Substitutions in a nanobody against RecX

The surface this nanobody covers on the regulatory protein RecX from Archangiaceae is mostly helical, with a few loop residues alongside. It mixes leucines, alanines and aromatic rings with acidic and basic side chains. All structures and binding effects described here are computed, and would need confirming by experiment.

The target sequence, which may be one domain of the protein, is: MRRTRKERGLARGQEKDQLLVKLLKADAPYEELKRALLELEKRWLREAKTEVERQLTRRGIAEELVSQAYAFDMPWEEFGQWLRRVQRLGFSNLALRVHIACLYVQSLHLFPRRAREAWDMLEDAERRVLRIRKEHFLRKESLNAIAHAKKVATVSRPASR

The starting nanobody is: QVQLVESGGALVQPGGSLRLSCAASGFTLGDFNVRWYRQAPGKEREWVAAINSGGGGTTYEDSVKGRFTISRDDARNTVYLQMNSLKPEDTAVYYCAAVRYFYNRYYGTFKFYKHWGQGTQVTVSS

A model of the two together, with the target as the first chain:
Amino acid sequence: MRRTRKERGLARGQEKDQLLVKLLKADAPYEELKRALLELEKRWLREAKTEVERQLTRRGIAEELVSQAYAFDMPWEEFGQWLRRVQRLGFSNLALRVHIACLYVQSLHLFPRRAREAWDMLEDAERRVLRIRKEHFLRKESLNAIAHAKKVATVSRPASR
Amino acid sequence: QVQLVESGGALVQPGGSLRLSCAASGFTLGDFNVRWYRQAPGKEREWVAAINSGGGGTTYEDSVKGRFTISRDDARNTVYLQMNSLKPEDTAVYYCAAVRYFYNRYYGTFKFYKHWGQGTQVTVSS
Repeated sequence: MRRTRKERGLARGQEKDQLLVKLLKADAPYEELKRALLELEKRWLREAKTEVERQLTRRGIAEELVSQAYAFDMPWEEFGQWLRRVQRLGFSNLALRVHIACLYVQSLHLFPRRAREAWDMLEDAERRVLRIRKEHFLRKESLNAIAHAKKVATVSRPASR
Repeated sequence: QVQLVESGGALVQPGGSLRLSCAASGFTLGDFNVRWYRQAPGKEREWVAAINSGGGGTTYEDSVKGRFTISRDDARNTVYLQMNSLKPEDTAVYYCAAVRYFYNRYYGTFKFYKHWGQGTQVTVSS
């Protein structure tokens, strides 16, 4: 039976999530999670039938690597590597833009010199969320996530010059 | 009131031993993976050891392997770091962190809850 692009995308998302649940439950080290995700990306790029599928694959894996680098408190050399890739490739959607910006601000105790960029990114994400219709389910969830990140941030927004 | 508090840091001579504690209040530490980190003056914070929420999985940074042992006592809501054969390069502020994850259906990814302790100073000097 032939699957559509949407069905293949959903199946790939489920496969990635199942892999991560298994590894996270085992408290696998960051390097094992990173290797597993990059091997998964490599296989999916070989199997992809369109350039759109390849682009979505690269974006999604890069976003996940930022999340895992955050979860393991990785230094800027690692977190920044994946963040720069996401910035180059573009975010998959607004929810992931919000998510990544929140993680960046929440990581600033590890790389405080990045504070201006991180806070600028969070505020840009917030402006985009405020343009969503007030009744939209993602608006409230996104504003709550942003407010939480601001509340728990240990490095304040740098003052204007 | 959620707190994670390290204790047991001290000044010791090279070759000595210390046991650090990481005690939680206001939440159940048994549901969390726990990691120890350290930060020497002028250096970035580095990972040292980890223990999973089930207690069966422990991992160590290469430079401490065989000298440090992480353990947990979930009944006392506490994780320990036993440090033997201490060296001057082990001098640092030691931090514990508790991490729990869950799948967030709205984002299609995992959200992580993290709590950090305030740190405890370990100094290894003659």

Numbering is sequential along each chain and follows no antibody scheme. Each variant is compared with its parent, the best design so far.

What happens with Tyr106→Leu, in the nanobody's CDR3 loop, where the tyrosine lies against the target's Phe137 and Glu141? The modelled interface holds about level, and the parent stays. Leucine keeps both contacts and also reaches the target's Leu138, suggesting that this patch can be covered without an aromatic ring.

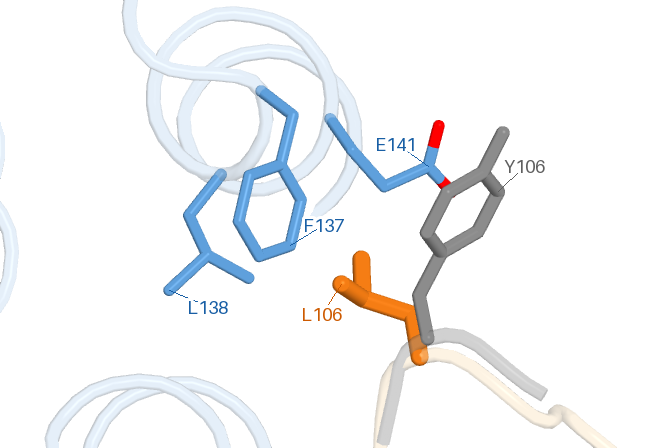
Tyr106→Leu, with the old side chain in gray, the new one in orange and the target's Phe137, Leu138 and Glu141 in blue. In every panel, a dashed line is a polar contact in that particular model; the text goes by what most predictions agree on, which may be fewer bonds.

In CDR1, Asn33 rests against the target's Asp27 and hydrogen bonds to it. How does Asn33→Tyr fare? The modelled interface deteriorates. The tyrosine cannot be placed reliably, but a long aromatic side chain plausibly fits poorly where a short amide meets its partner.

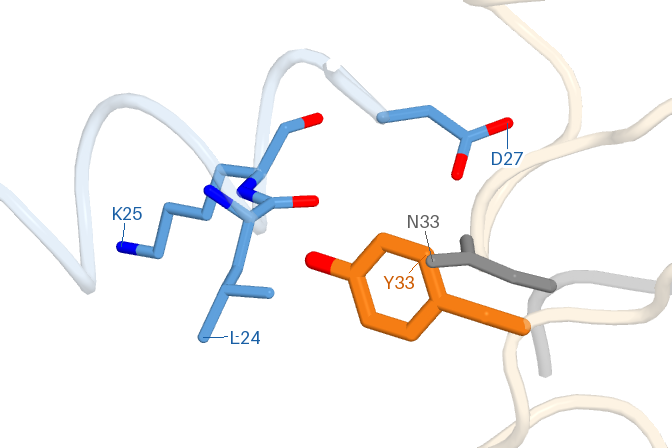
Asn33→Tyr, with the target's Leu24, Lys25 and Asp27.

Lys114 in CDR3 lies against the target's Tyr70, hydrogen bonds to its backbone and forms a salt bridge with the target's Asp73. What does Lys114→Leu do? It makes the modelled interface deteriorate, and the resulting pose is uncertain. Leucine offers hydrocarbon for packing but has no charged amino group, so the likely cost is the two polar interactions.

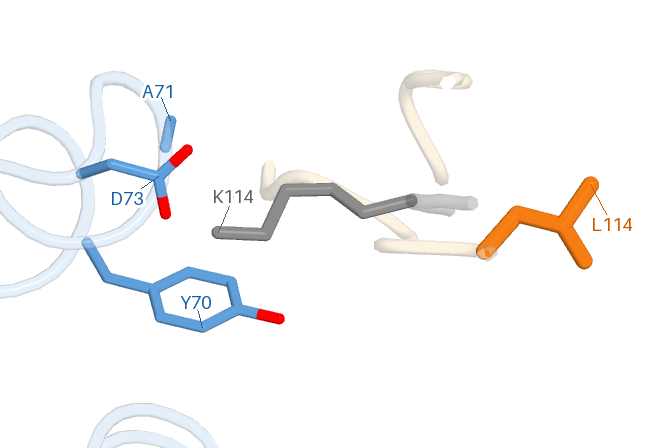
Lys114→Leu, beside the target's Tyr70, Ala71 and Asp73.

Does Lys114→Ile, which branches nearer the backbone, behave differently at the same contact with the target's Tyr70 and Asp73? Again the modelled interface deteriorates, with no dependable geometry to inspect. Two nonpolar shapes falling short suggests that lysine's charged tip is what matters.

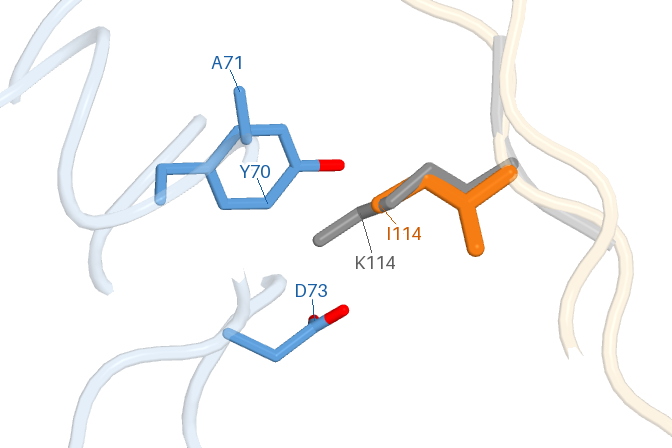
Lys114→Ile, laid onto the parent's pose, with the target's Tyr70, Ala71 and Asp73.

Phe110 in CDR3 sits on the target's Leu20, Val21 and Leu24. What follows when Phe110→His exchanges one ring for another? The modelled interface deteriorates. Where histidine settles is unclear, but its smaller, more polar ring is probably a poorer match for this hydrophobic helix face.

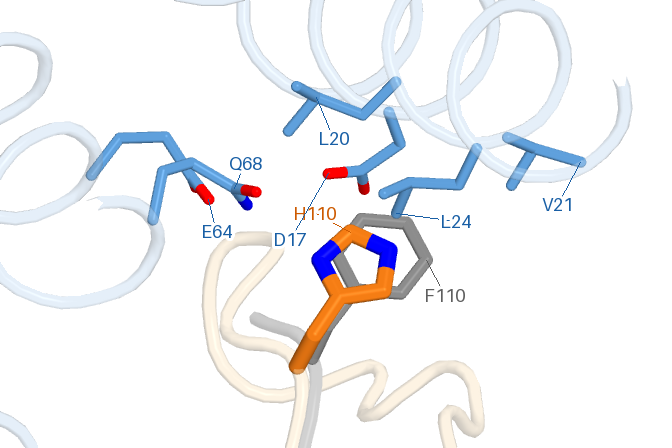
Phe110→His, with target residues including Leu20, Val21 and Leu24.

What of Asn33→Asp, which keeps the size of the residue that hydrogen bonds to the target's Asp27 while changing its charge? The result is a deterioration of the modelled interface, without a trustworthy pose. Aspartate lacks the amide's hydrogen bond donor and would bring two negative charges together. Taken with the tyrosine variant, this suggests a need for a compact donor.

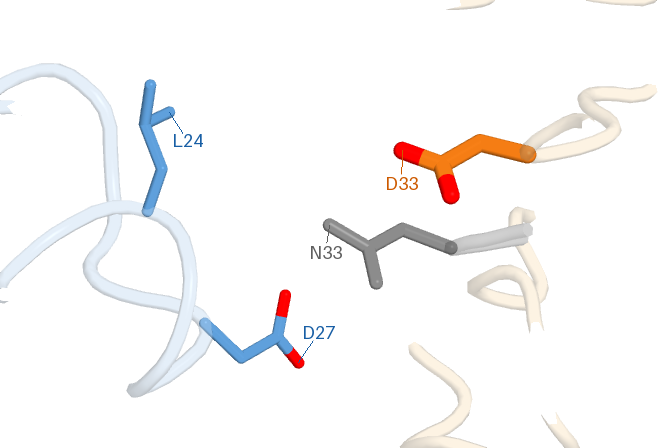
Asn33→Asp, with the target's Leu24 and Asp27.

Asn52 in CDR2 only grazes the target's Lys25, Ala26 and Asp27. What comes of the longer reach of Asn52→Arg? The modelled interface is essentially unchanged, so the starting design remains the parent. Arginine does lie against the target's Ala26 and Asp27, but no salt bridge appears, and the cost of ordering a flexible side chain may offset the added contact.

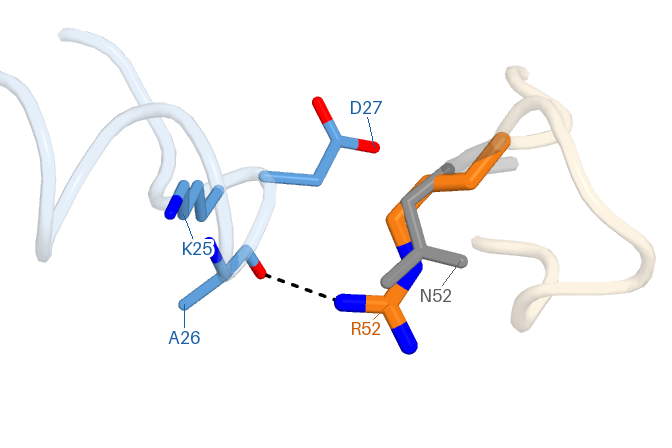
Asn52→Arg, near the target's Lys25, Ala26 and Asp27.

Phe112 in CDR3 contacts the target's Leu24, Tyr70 and Ala71. What happens when Phe112→Ala trims it to a methyl group? The modelled interface improves greatly, and this variant becomes the parent. Alanine touches only the target's Ala71, so direct contacts do not explain the gain. One possibility is that the ring crowds this spot, and removing it lets the surrounding binder residues settle more comfortably.

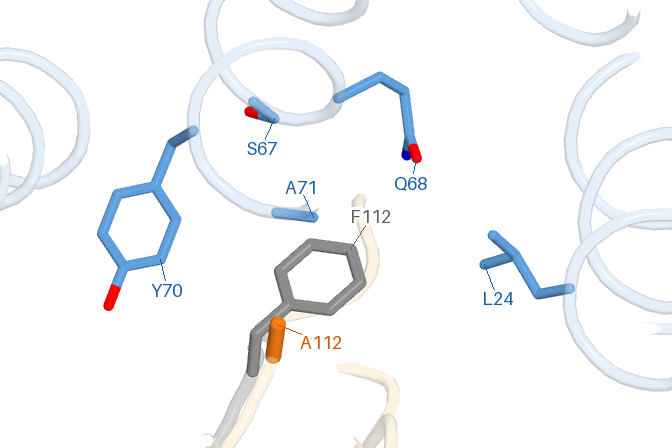
Phe112→Ala, with target residues including Leu24, Tyr70 and Ala71.

On this new parent, how does Phe110→Ser fare, removing the ring that covers the target's Leu20, Val21 and Leu24? Here the modelled interface deteriorates sharply, and phenylalanine stays. No reliable pose emerges, but a small polar side chain would presumably leave the patch uncovered. Serine and histidine both point to a need for hydrophobic bulk.

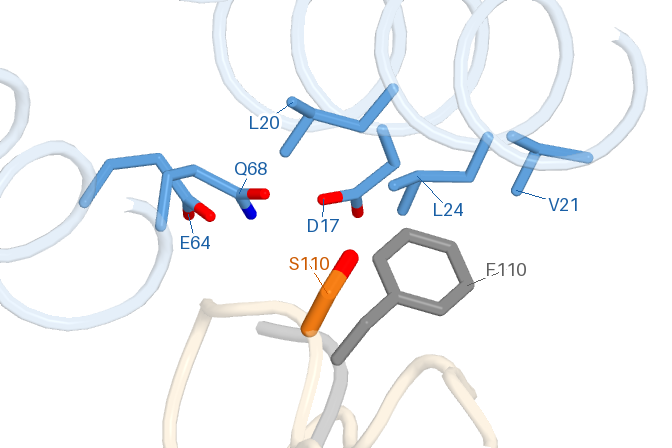
Phe110→Ser, with Leu20, Val21 and Leu24 among the target residues drawn.

Lys111 in CDR3 makes no consistent contact with the target. Does Lys111→Val make a difference? The modelled interface improves, and valine joins Ala112 in the parent. It packs against the target's His99, while the binder's framework residue Tyr37 gains contact with the target's Phe72. A short nonpolar side chain is probably easier to bury here than a charged one, and its branching may also steady the loop.

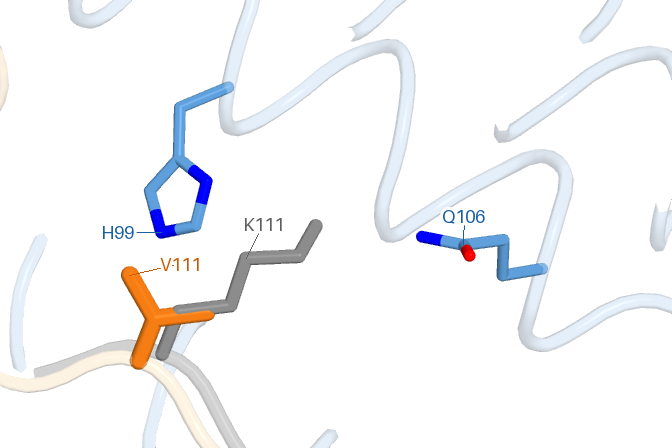
Lys111→Val, with the target's His99 and Gln106.

Tyr103 in CDR3 leans on the target's Asp17 and hydrogen bonds to it. What is the effect of Tyr103→Phe, which removes only the hydroxyl? The modelled interface deteriorates. The ring still touches the aspartate, but the hydrogen bond is gone, as is one that the parent's Asn52 makes to the backbone of the target's Lys25. The hydroxyl therefore seems to help anchor the binder.

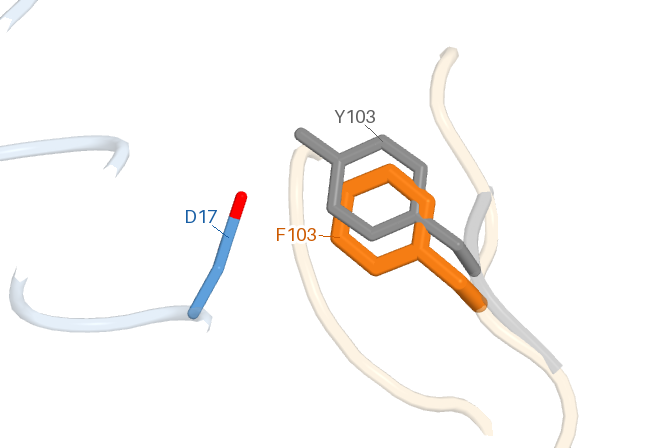
Tyr103→Phe, beside the target's Asp17.

In the current parent, Asn33 hydrogen bonds to the backbone of the target's Leu24 as well as to its Asp27. How does Asn33→Tyr do in this setting? The deterioration of the modelled interface is large. Tyrosine makes neither bond and only brushes the target's Phe72. The binder's Arg35 loses its salt bridge to the target's Asp27, and other contacts shift, with binder Tyr37 trading its packing on target Phe72 for a hydrogen bond to target Asp73. The bulky ring apparently disturbs a whole polar network.

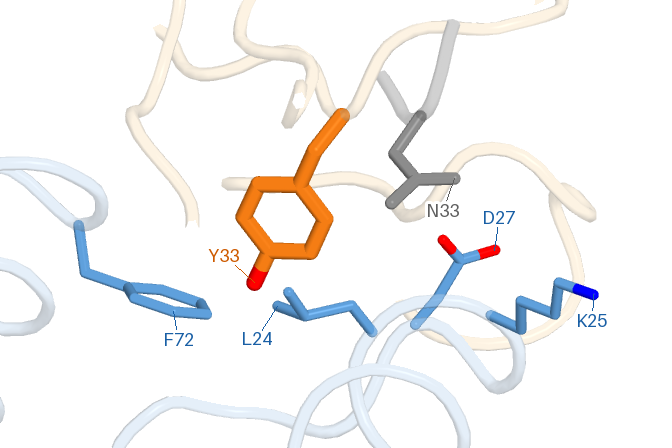
Asn33→Tyr, with the target's Leu24, Lys25, Asp27 and Phe72.

Tyr107 in CDR3 lies over the target's Ala95 and His99. What does Tyr107→Pro bring? The modelled interface deteriorates. Proline keeps both contacts and adds the target's Leu96, and the binder's Tyr106 gains contacts too. Farther away, however, the binder's Asn52 and Tyr103 lose their hydrogen bonds, and its Thr59 leaves the target's Pro29. Proline's restricted backbone may reshape the loop, tightening one region at the expense of others.

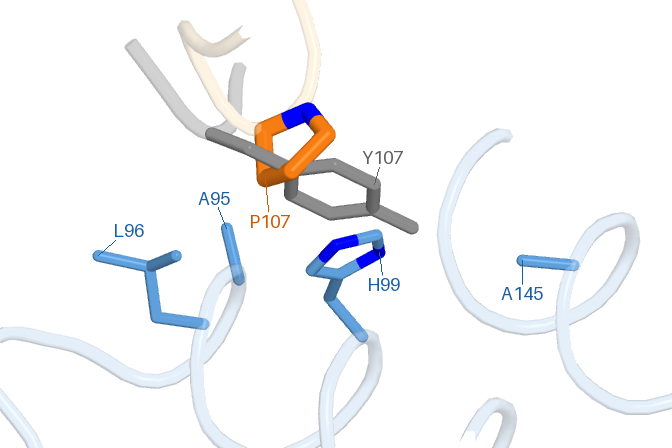
Tyr107→Pro, with the target's Ala95, Leu96, His99 and Ala145.

What about Thr109→Tyr, at a CDR3 position that hydrogen bonds to the target's Glu64? With this substitution the modelled interface deteriorates markedly. Tyrosine reaches the target's Leu96 but gives up the bond, and the binder's Tyr107 loses touch with the target's His99. Both side chains carry a hydroxyl, but tyrosine probably holds it too far out to serve the same partner.

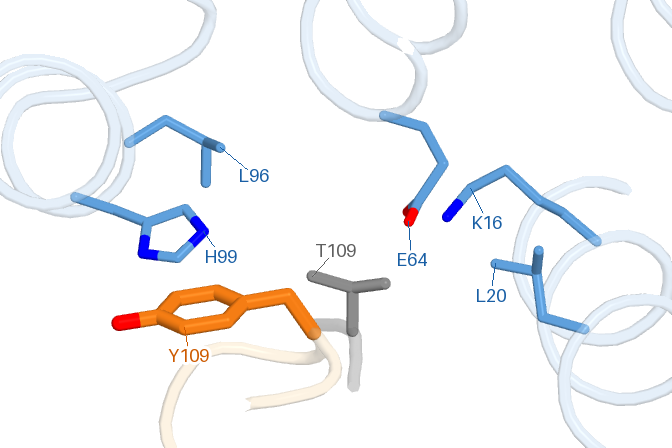
Thr109→Tyr, with target residues including Glu64, Leu96 and His99.

Val34 in CDR1 has only marginal contact with the target's Asp27. How does the design respond to Val34→Tyr? The modelled interface deteriorates severely. Tyrosine finds no lasting target contact, and the binder's Tyr37 no longer packs against the target's Phe72, which hardly accounts for so large an effect. This position usually faces a nanobody's core, so the ring may displace the binder's neighboring Asn33 and Arg35.

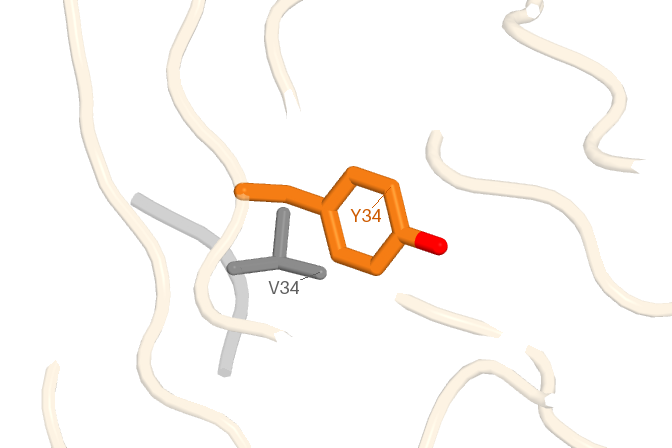
Val34→Tyr, with no target residue close enough to be drawn.

The best design overall is Lys111→Val/Phe112→Ala. Its modelled interface is greatly improved over the start, though the structure of that interface is predicted with only moderate confidence.

Its sequence is: QVQLVESGGALVQPGGSLRLSCAASGFTLGDFNVRWYRQAPGKEREWVAAINSGGGGTTYEDSVKGRFTISRDDARNTVYLQMNSLKPEDTAVYYCAAVRYFYNRYYGTFVAYKHWGQGTQVTVSS

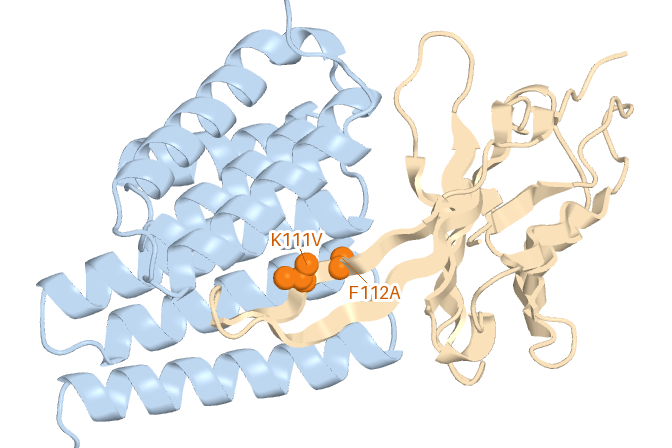
The whole final complex, with the target in pale blue, the binder in pale orange and the Lys111→Val/Phe112→Ala side chains as orange spheres.

What, then, does this target want from a binder? The predictions favor a CDR3 with nonpolar side chains sized to their sites: a large ring at binder position 110 over the target's Leu20, Val21 and Leu24, valine at 111 against the target's His99, and a small alanine at 112 against its Ala71.

They also favor a polar partner for each of several acidic residues: the binder's Asn33 and Arg35 for the target's Asp27, binder Tyr103 for target Asp17, binder Thr109 for target Glu64, and binder Lys114 for target Asp73. The roles of Arg35 and of framework residues such as Tyr37, Trp47 and Trp116 rest on modelled contacts alone, since none is substituted. Binder positions 52 and 106 each tolerate the one alternative tried.

Within the binder, the predictions disfavor bulky rings at 33, 34, 109 and 112, a negative charge at 33, smaller polar residues at 110, proline at 107, and the loss of the hydroxyl at 103 or the charged tip at 114.